# Substitutions in an antibody Fv directed at a Bacteroidota HMA domain-containing protein

The site on this HMA domain-containing protein from Bacteroidota posed a problem of mixed chemistry. Its two helices and adjoining loops placed valine, leucine and proline side chains among amides, carboxylates and a lysine, so a binder had to cover nonpolar surface while supplying partners for polar groups that would otherwise be satisfied by water.

Target sequence: MKKNYELQGMSCAGCVNTVKNVLLQLPGIEDAEIHLHPQSALLTMSEPIDIGELQDQLNKVGNYMIKEVVFQYSKSKIR

Starting Fv: VH: QVQLQQSGAELARPGASVKLSCKASGYTFTNFWMNWVKQRTGQGLEWIGEIYPGSGRAYYNEKFKGKATLTADKSSSTAYMQLSSLTSEDSAVYFCTRLALGKLDGELERDYWGQGTLVTVSA VL: QAVVTQESALTTSPGETVTLTCRSSTGAVTDRNFANWVQEKPDHLFTGLIGGTSNRLPGVPARFSGSLIGDKAALTITGAQTEDEAIYFCALRIRLTLVFGGGTKLTVL

Modelled complex:
């Protein structure tokens, strides 16, 4: 399945590859598309992966944050 | 000024357990992975596992699952490794180390190694 | 179990360029393996040299450089000095495991 995540803390193109490479160390991740604008990750996963495990991998290579996308977009736009 | 100060030598009997400590100073303990490494006399290095003190989560070399348990105490900036069910194969010098991994933002940090703790298991 | 292989010993002379290599049994070494290089001198004095394939760590002399050469990680010492006589370990991250090589004993004559 594919799941989109927000990322924070990437400042350069080299960060994109580093973040991709460290996330791909997780056995359940089949593919990772890392984007800088906006900072995000689209992960292809064979099974659900706890956000804490994703964050653990990022903590190995820098001060990168990963968050689930949880906003209900249509409700926030009405106001 | 970063220091990793390890506990003193241990002499133990087969079947016992020991708990080694690694006190960190000079940096934010919760923000860096702490690794543990084994070196037997005349042999290379073996990675035991790592812990992230900020989360308390640990990952282990499969060879050491059930042998080693990694913990961290944030309030004392101290990492611990317990070795259980000791055998003569556990006799070695054990190191804690903060390894620098590809941090690209800002300056890279040095690797830091503790001085090592000798564990001797004898009947 | 992944095996990381290094030359067991190399000999060089002061002023020479020497390259140490680090091979993985699981395939080609790439930036995904975050190759690290560590120097060991007598009495368990460990000094980190290179992190993440090629990043020279703070305080490490400029004669040390890390790279990928073919399918291997490499540590190059350009203009070896007598104090560079030591054991050099590489470590590769292979999935969730960090795997050390057997170490290369470098002699500088």
């Amino acid at each position: 399945m594919k799941k989109n995540y927000e990322l924070q803390g990437m400042s350069c193109a080299g960060c994109v590859n580093t973040v991709k490479n460290v996330l791909l160390q997780l056995p359940g991740i089949e593919d990772a598309e890392i984007h800088l604008h906006p900072q995000s990750a689209l992960l292809t996963m064979s099974e659900p992966i706890d956000i804490g495990e994703l964050q653990d991998q990022l903590n190995k290579v820098g001060n990168y944050m990963i968050k689930e996308v949880v906003f209900q977009y249509s409700k926030s736009k009405i106001r | 000024q970063v220091q990793l100060q390890q506990s003193g030598a241990e002499l133990a009997r087969p079947g016992a357990s020991v708990k080694l400590s690694c006190k960190a100073s000079g940096y934010t303990f919760t923000n860096f992975w702490m690794n543990w490494v084994k070196q037997r006399t005349g042999q290379g290095l073996e990675w035991i596992g790592e812990i992230y003190p900020g989360s308390g989560r640990a990952y282990y070399n499969e060879k050491f699952k059930g042998k080693a348990t990694l913990t961290a105490d944030k309030s004392s900036s101290t990492a611990y490794m317990q070795l259980s069910s000791l055998t003569s194969e556990d006799s070695a010098v054990y190191f804690c180390t903060r390894l620098a991994l590809g941090k690209l933002d800002g300056e890279l940090e040095r690797d830091y190694w503790g001085q090592g703790t000798l564990v001797t298991v004898s009947a | 179990q992944a095996v990381v292989t290094q030359e067991s010993a190399l000999t060089t002379s002061p002023g020479e360029t020497v390259t140490l290599t680090c091979r993985s049994s699981t395939g080609a070494v790439t930036d995904r393996n975050f190759a690290n290089w560590v120097q060991e001198k007598p009495d368990h004095l460990f000094t980190g040299l290179i992190g993440g394939t090629s990043n020279r760590l703070p305080g490490v002399p400029a004669r040390f450089s890390g790279s990928l050469i073919g399918d291997k990680a490499a540590l190059t010492i350009t203009g070896a000095q007598t104090e560079d006589e030591a054991i050099y370990f590489c470590a590769l991250r292979i999935r969730l495991t960090l795997v050390f090589g057997g170490g290369t004993k470098l002699t500088v004559l």

All structures and outcomes described here were computed, not measured. Numbering runs sequentially along each chain and follows no antibody scheme. Binder residues carry the prefix VH or VL, and unprefixed residues belong to the target.

In the starting model, VH Trp33 lay against Asp56, Asn59 and Lys60 and hydrogen-bonded to the Asp56 backbone. Salt bridges joined VH Glu50 to Lys60 and VH Arg57 to Asp56, while VL Phe34 and VL Leu96 covered more nonpolar surface. Each trial was built on and compared with the parent, meaning the best design up to that point.

Trial 1. VH L108F with VL R32A was computed to be strongly unfavorable. VH Leu108, in CDR-H3, had made no stable contact, whereas VL Arg32, in CDR-L1, had rested on Asn21 and hydrogen-bonded to Gln25 through its backbone. The variant could not be placed reliably on the target, leaving the cause unresolved.

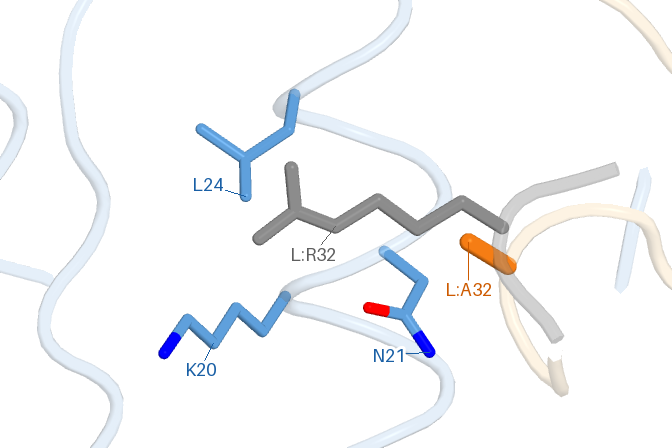
VL R32A near Lys20, Asn21 and Leu24, with the old side chain in gray, the new one in orange and target residues in blue. These views use one predicted model apiece and draw its polar contacts as dashes; the description keeps to bonds found in a majority of the models.

Trial 2. The pair VH Y52T and VL F34Y came out behind in the prediction. VH Tyr52, in CDR-H2, had contacted Asn59, and VL Phe34, in CDR-L1, had covered Thr18, Asn21, Val22 and Val61. The Fv now sat differently, with VH Thr52 hydrogen-bonded to Glu6 and VL Tyr34 to Gln55 and Asn59. These new bonds apparently did not make up for the original packing.

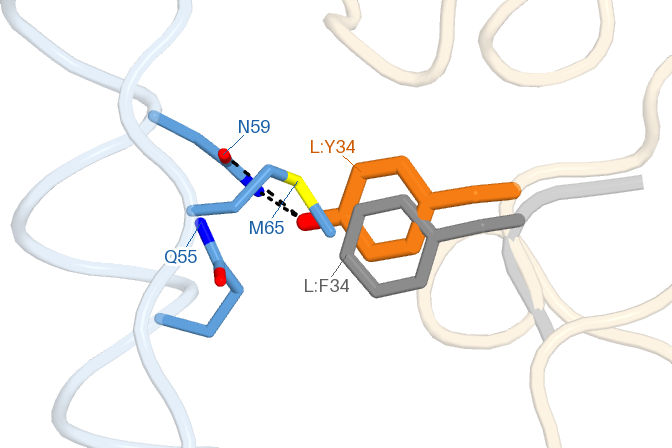
VL F34Y with Gln55, Asn59 and Met65, the parent superimposed on the new pose.

Trial 3. Combining VH S55E with VL F34L was predicted to be severely damaging. VH Ser55 had only grazed Asp56, and no dependable model of the new complex emerged. Glutamate may have been repelled by that aspartate, or leucine may have covered the surface around Val22 and Val61 less fully than the phenyl ring.

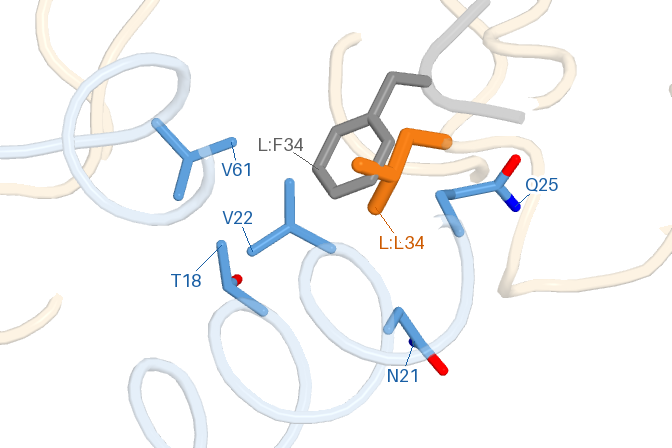
VL F34L with Thr18, Asn21, Val22, Gln25 and Val61.

Trial 4. VH Y52L alone was expected to enhance affinity, and the variant became the parent. Tyrosine had touched only Asn59, whereas leucine reached both Asp56 and Asn59. Its neighbors also adjusted: VH Ser55 gained a hydrogen bond to Asp56, VH Tyr59 moved its hydrogen bond from Asp56 to Glu53, and VH Arg57 exchanged contact with Gly52 for Glu53. A nonpolar side chain lacking the hydroxyl may have let CDR-H2 settle better along this acidic helix.

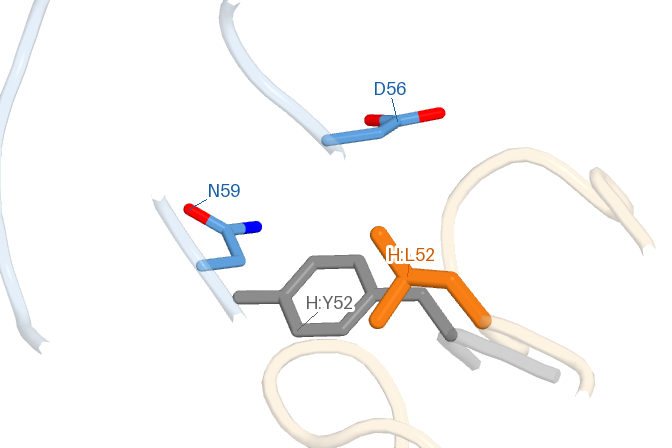
VH Y52L beside Asp56 and Asn59.

Trial 5. A variant carrying VH W33F, VH G102L, VL R32D and VL F34Y came out far behind in the prediction. VH Gly102 had lacked a stable contact, while VL Arg32 had lain against Asn21 and Leu24. Phenylalanine could not supply the indole NH with which VH Trp33 presumably bonded to Asp56, and tyrosine added polarity where VL Phe34 had met two valines. Without a reliable pose, these remained only possible causes.

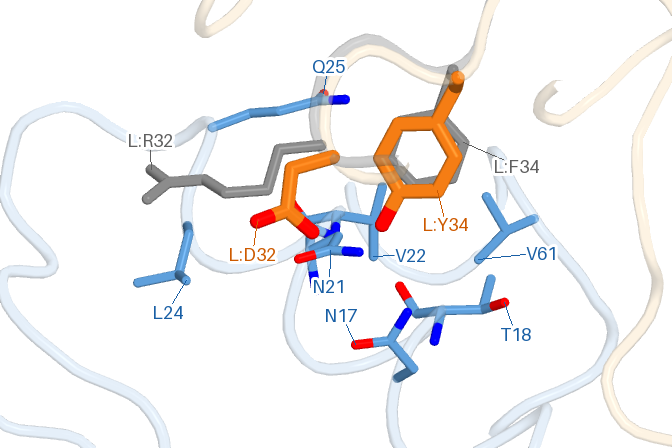
VL F34Y and VL R32D near Thr18, Asn21, Val22, Leu24 and Val61, the variant superimposed on the parent's pose.

Trial 6. Together, VH L104G, VH D105G, VH L108F and VL R32A were computed to be favorable, and all four were carried forward. CDR-H3 gave up the contact of VH Leu104 with Thr18 and those of VH Asp105 with Ser11, Cys15 and Tyr64. In exchange, VH Gly104 formed a backbone-to-backbone hydrogen bond with Val61, and VH Phe108 lay across Val61, Gly62 and Asn63. VL Ala32 still touched Asn21. Two of these substitutions had fared badly in trial 1, so context mattered. Flexible glycines may have let the loop bring the ring to the target, although VH Y52L was also now present.

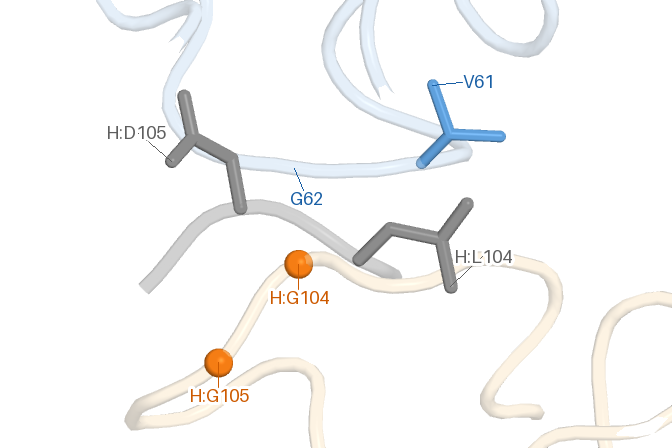
VH D105G and VH L104G with Val61 and Gly62, the previous parent superimposed on the new pose.

Trial 7. VH K103G with the reversion VH F108L was expected to reduce affinity. VH position 103 made only marginal contact as either lysine or glycine. Leucine kept none of the ring's packing on Val61, Gly62 and Asn63, and the VH Gly104 hydrogen bond disappeared. This suggested a role for the aromatic ring without isolating it.

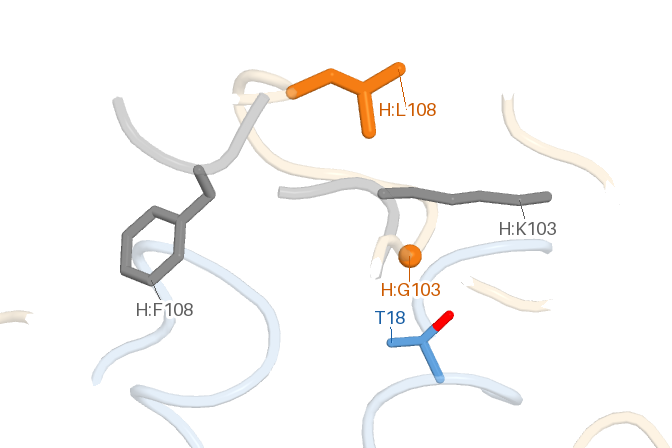
VH F108L and VH K103G with Thr18, the parent superimposed on the new pose.

Trial 8. VH Y59D plus VL L96Y was predicted to be highly damaging. VH Asp59 replaced the hydrogen bond to Glu53 with a salt bridge to Lys60, and in CDR-L3, VL Tyr96 met Leu26 and Pro27 where leucine had met Gln25 and Pro27. Further contacts appeared elsewhere, so the contacts alone did not explain the loss. An extra carboxylate near an acidic helix was one possible cost.

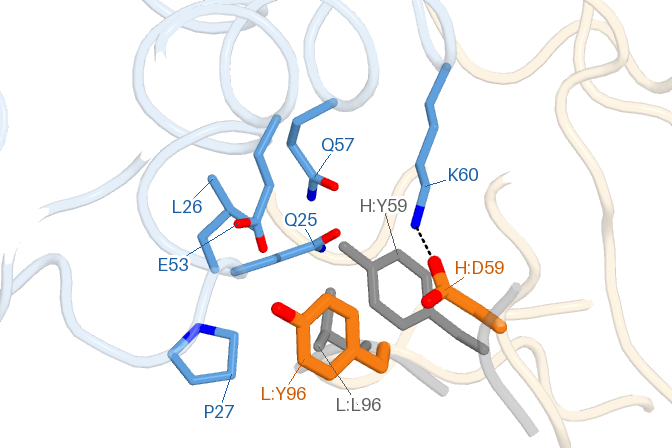
VL L96Y and VH Y59D with Gln25, Leu26, Pro27, Glu53 and Lys60.

Trial 9. The single substitution VH R57K was computed to be unfavorable. Arginine had packed along Glu53 and Asp56 and formed a salt bridge with the latter, whereas lysine paired only with Glu53. A new bond from the VH Asn31 backbone to Asn59 did not compensate. Since the charge was conserved, the reach and flat shape of the guanidinium group probably mattered.

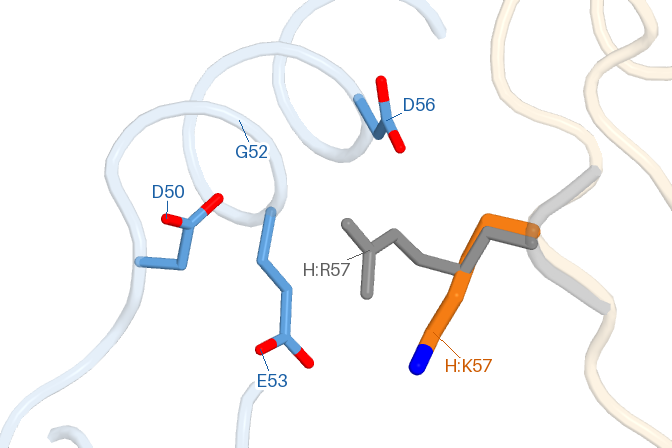
VH R57K with Asp50, Gly52, Glu53 and Asp56.

Trial 10. With VH G102L and VL L96Y, the design fell far behind in the prediction. VH Gly102 had skimmed Val61, and VL Leu96 had rested on Gln25 and Pro27. The variant had no trustworthy pose. Either larger side chain might have crowded the interface, and losing glycine might also have restricted CDR-H3.

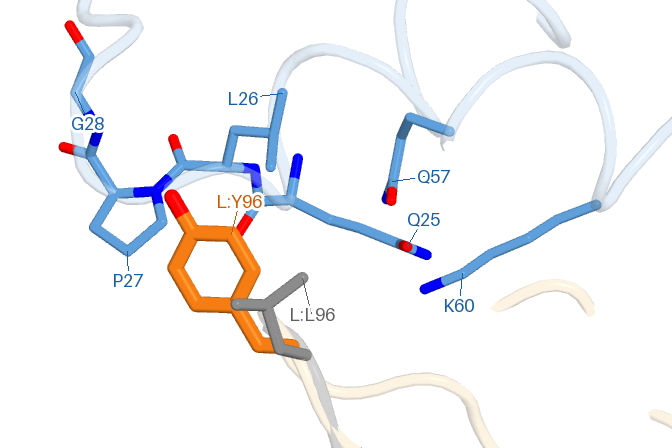
VL L96Y near Gln25, Leu26, Pro27, Gln57 and Lys60, the variant superimposed on the parent's pose.

Trial 11. VH G102F, VH G104P, VL F34L and VL R93F were jointly expected to reduce affinity sharply. No reliable complex was obtained. Proline stiffened the backbone and removed its NH where VH Gly104 had bonded to Val61, while the changes at VH Gly102 and VL Phe34 altered two other neighbors of that valine. Any benefit from removing the positive charge of VL Arg93 near Lys60 could not be discerned.

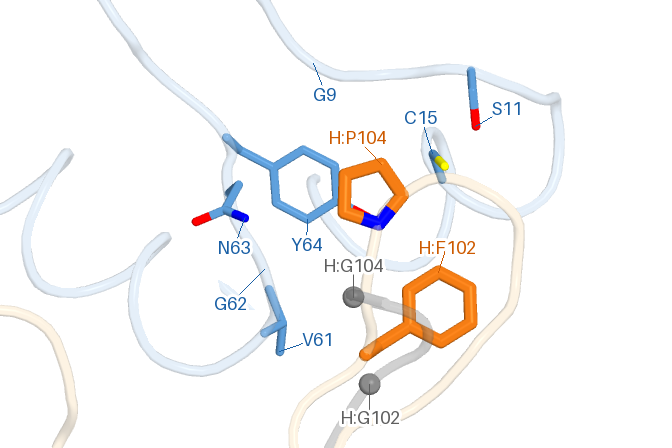
VH G104P and VH G102F near Ser11, Cys15, Val61, Gly62 and Tyr64, the variant superimposed on the parent's pose.

Trial 12. The set VH L101V, VH G102D, VH G104S and VL F34Y was computed to be very unfavorable. All four original residues had bordered Val61, with VH Leu101 and VH Gly102 touching it only lightly. The variant's position was uncertain, but losing two glycines and adding polar groups around a valine were both plausible costs.

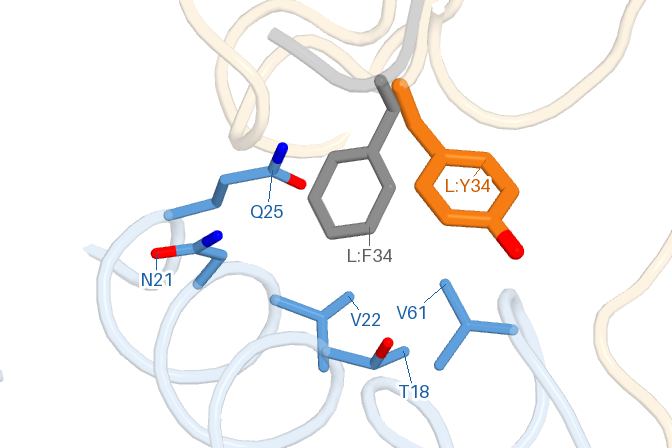
VL F34Y with Thr18, Asn21, Val22, Gln25 and Val61.

Trial 13. Pairing VH E50D with VL F34Y was predicted to be severely damaging. The shorter VH Asp50 retained the salt bridge to Lys60. VL Tyr34 touched Thr18 and Val61 but lost Asn21 and Val22, while VH Phe108 lost Val61 and VL Leu96 lost Gln25. The hydroxyl may have disturbed the packing, although the shorter acid could also have shifted the interface.

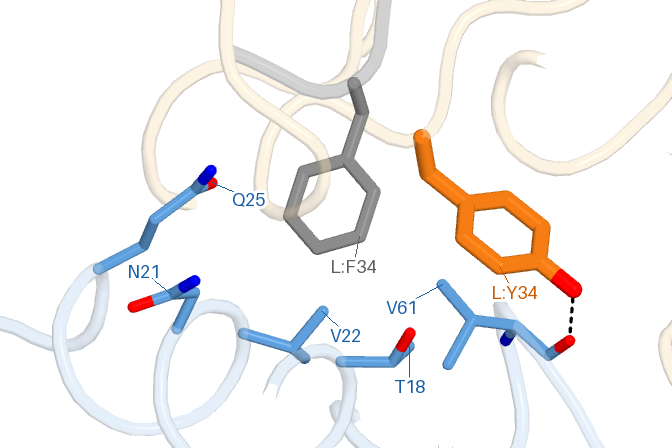
VL F34Y and the surrounding Thr18, Asn21, Val22, Gln25 and Val61.

Trial 14. VH L101D with VL A32P came out behind in the prediction. VL Pro32 kept the Asn21 contact and added a backbone hydrogen bond to Gln25. VH Asp101, however, found no stable partner where leucine had brushed Lys60 and Val61. The VH Gly104 bond and the contact of VH Phe108 with Asn63 were also lost, suggesting that a disturbed CDR-H3 outweighed the gains.

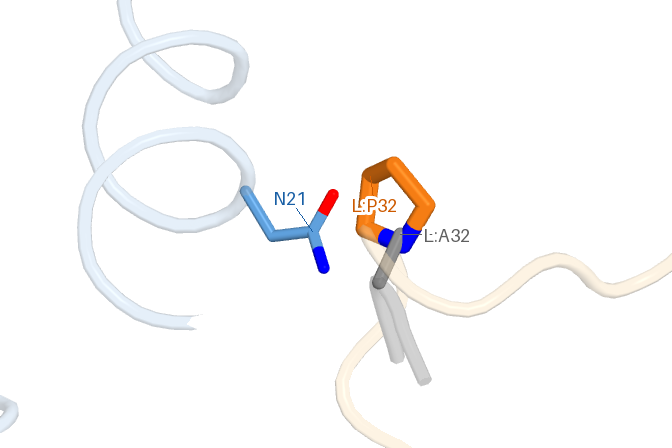
VL A32P beside Asn21.

Trial 15. VH W33N and VL R95G together were expected to reduce affinity greatly. The Fv adopted another pose, in which VH Asn33 bonded to the Gln25 backbone and made none of tryptophan's contacts with Asp56, Asn59 and Lys60. VL position 95 was peripheral both before and after, so loss of the indole was the likelier, though unproven, cause.

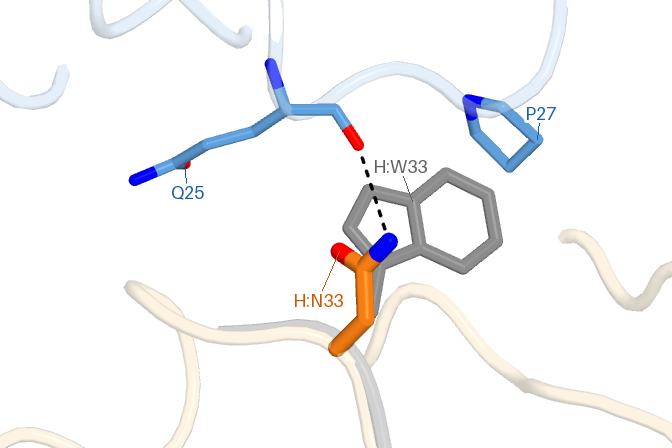
VH W33N with Gln25 and Pro27, the parent superimposed on the new pose.

Trial 16. VH L52F with VH E109N was predicted to be advantageous, and both entered the parent. VH Leu52 had by then contacted only Asp56, whereas phenylalanine spanned Asp56 and Asn59, and VH Trp33 ceased to touch the latter. The ring plausibly offered broader packing without tyrosine's hydroxyl. VH position 109 had no stable contact in either form, but removing its charge may also have contributed.

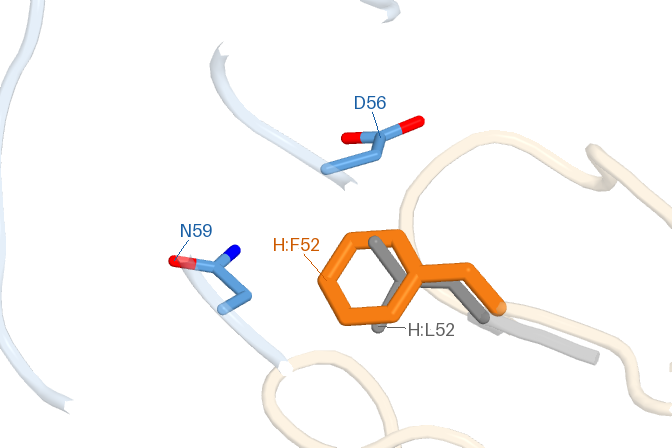
VH L52F beside Asp56 and Asn59.

Trial 17. The combination of VH R57D, VH K103V, VL F34M and VL L96W was computed to be strongly unfavorable. VH Arg57 had formed salt bridges with Asp50 and Asp56, so reversing its charge probably introduced repulsion. VH Lys103 had been marginal, but methionine and tryptophan replaced the well-packed VL Phe34 and VL Leu96. The variant gave no dependable pose, and the effects could not be separated.

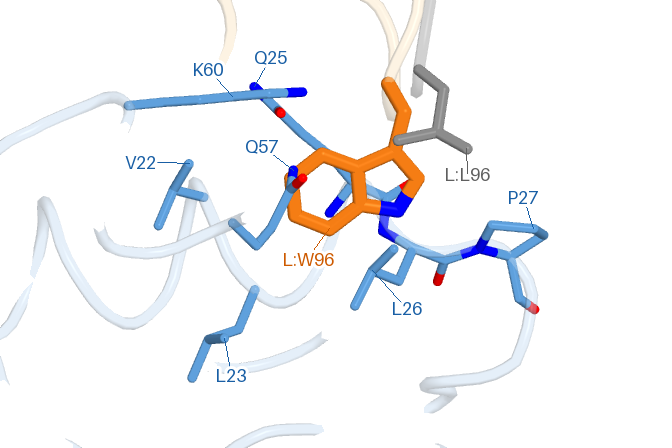
VL L96W near Val22, Gln25, Leu26, Pro27 and Lys60, the variant superimposed on the parent's pose.

The best design overall was that of trial 16, which came out far ahead of the starting Fv in the prediction and had a confidently modelled interface. It carried VH Y52F, VH L104G, VH D105G, VH L108F, VH E109N and VL R32A.

Final Fv: VH: QVQLQQSGAELARPGASVKLSCKASGYTFTNFWMNWVKQRTGQGLEWIGEIFPGSGRAYYNEKFKGKATLTADKSSSTAYMQLSSLTSEDSAVYFCTRLALGKGGGEFNRDYWGQGTLVTVSA VL: QAVVTQESALTTSPGETVTLTCRSSTGAVTDANFANWVQEKPDHLFTGLIGGTSNRLPGVPARFSGSLIGDKAALTITGAQTEDEAIYFCALRIRLTLVFGGGTKLTVL

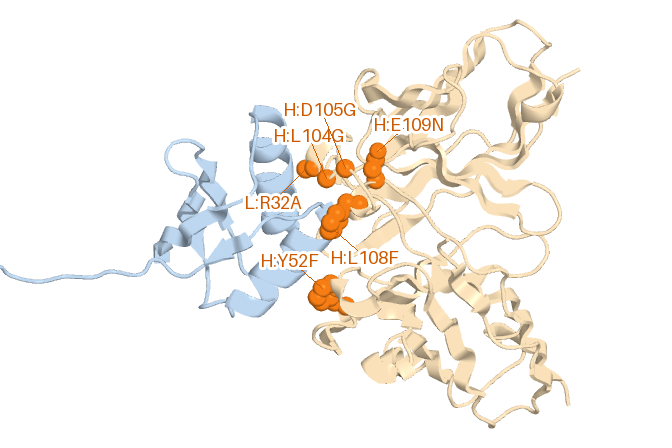
The final complex, with the target in pale blue, the binder in pale orange and side chains that differ from the start as orange spheres.

Along the helix bearing Glu53, Asp56 and Lys60, the predictions favored broad packing combined with complementary charge. Single substitutions supported arginine over lysine at VH 57 and leucine over tyrosine at VH 52, where the best design carried another nonpolar residue, phenylalanine. VH Trp33, the acidic VH Glu50 and the hydrogen-bonding VH Ser55 and VH Tyr59 completed this surface. Around Val61, the favored CDR-H3 had glycines at VH 104 and VH 105, a backbone hydrogen bond to the target and an aromatic ring at VH 108, features that arrived together. Toward the other helix, the predictions favored an unsubstituted phenyl ring at VL 34 and leucine at VL 96, with alanine sufficient at VL 32.

The changes to avoid were inferred from combined substitutions and were therefore less certain individually. Designs were predicted to fare worse whenever they replaced VH Trp33 or VL Phe34, added a side chain at VH Gly102 or VH Gly104, put a large aromatic residue at VL 96, or placed a carboxylate at VH 55, VH 57 or VH 59, facing the target's acidic residues.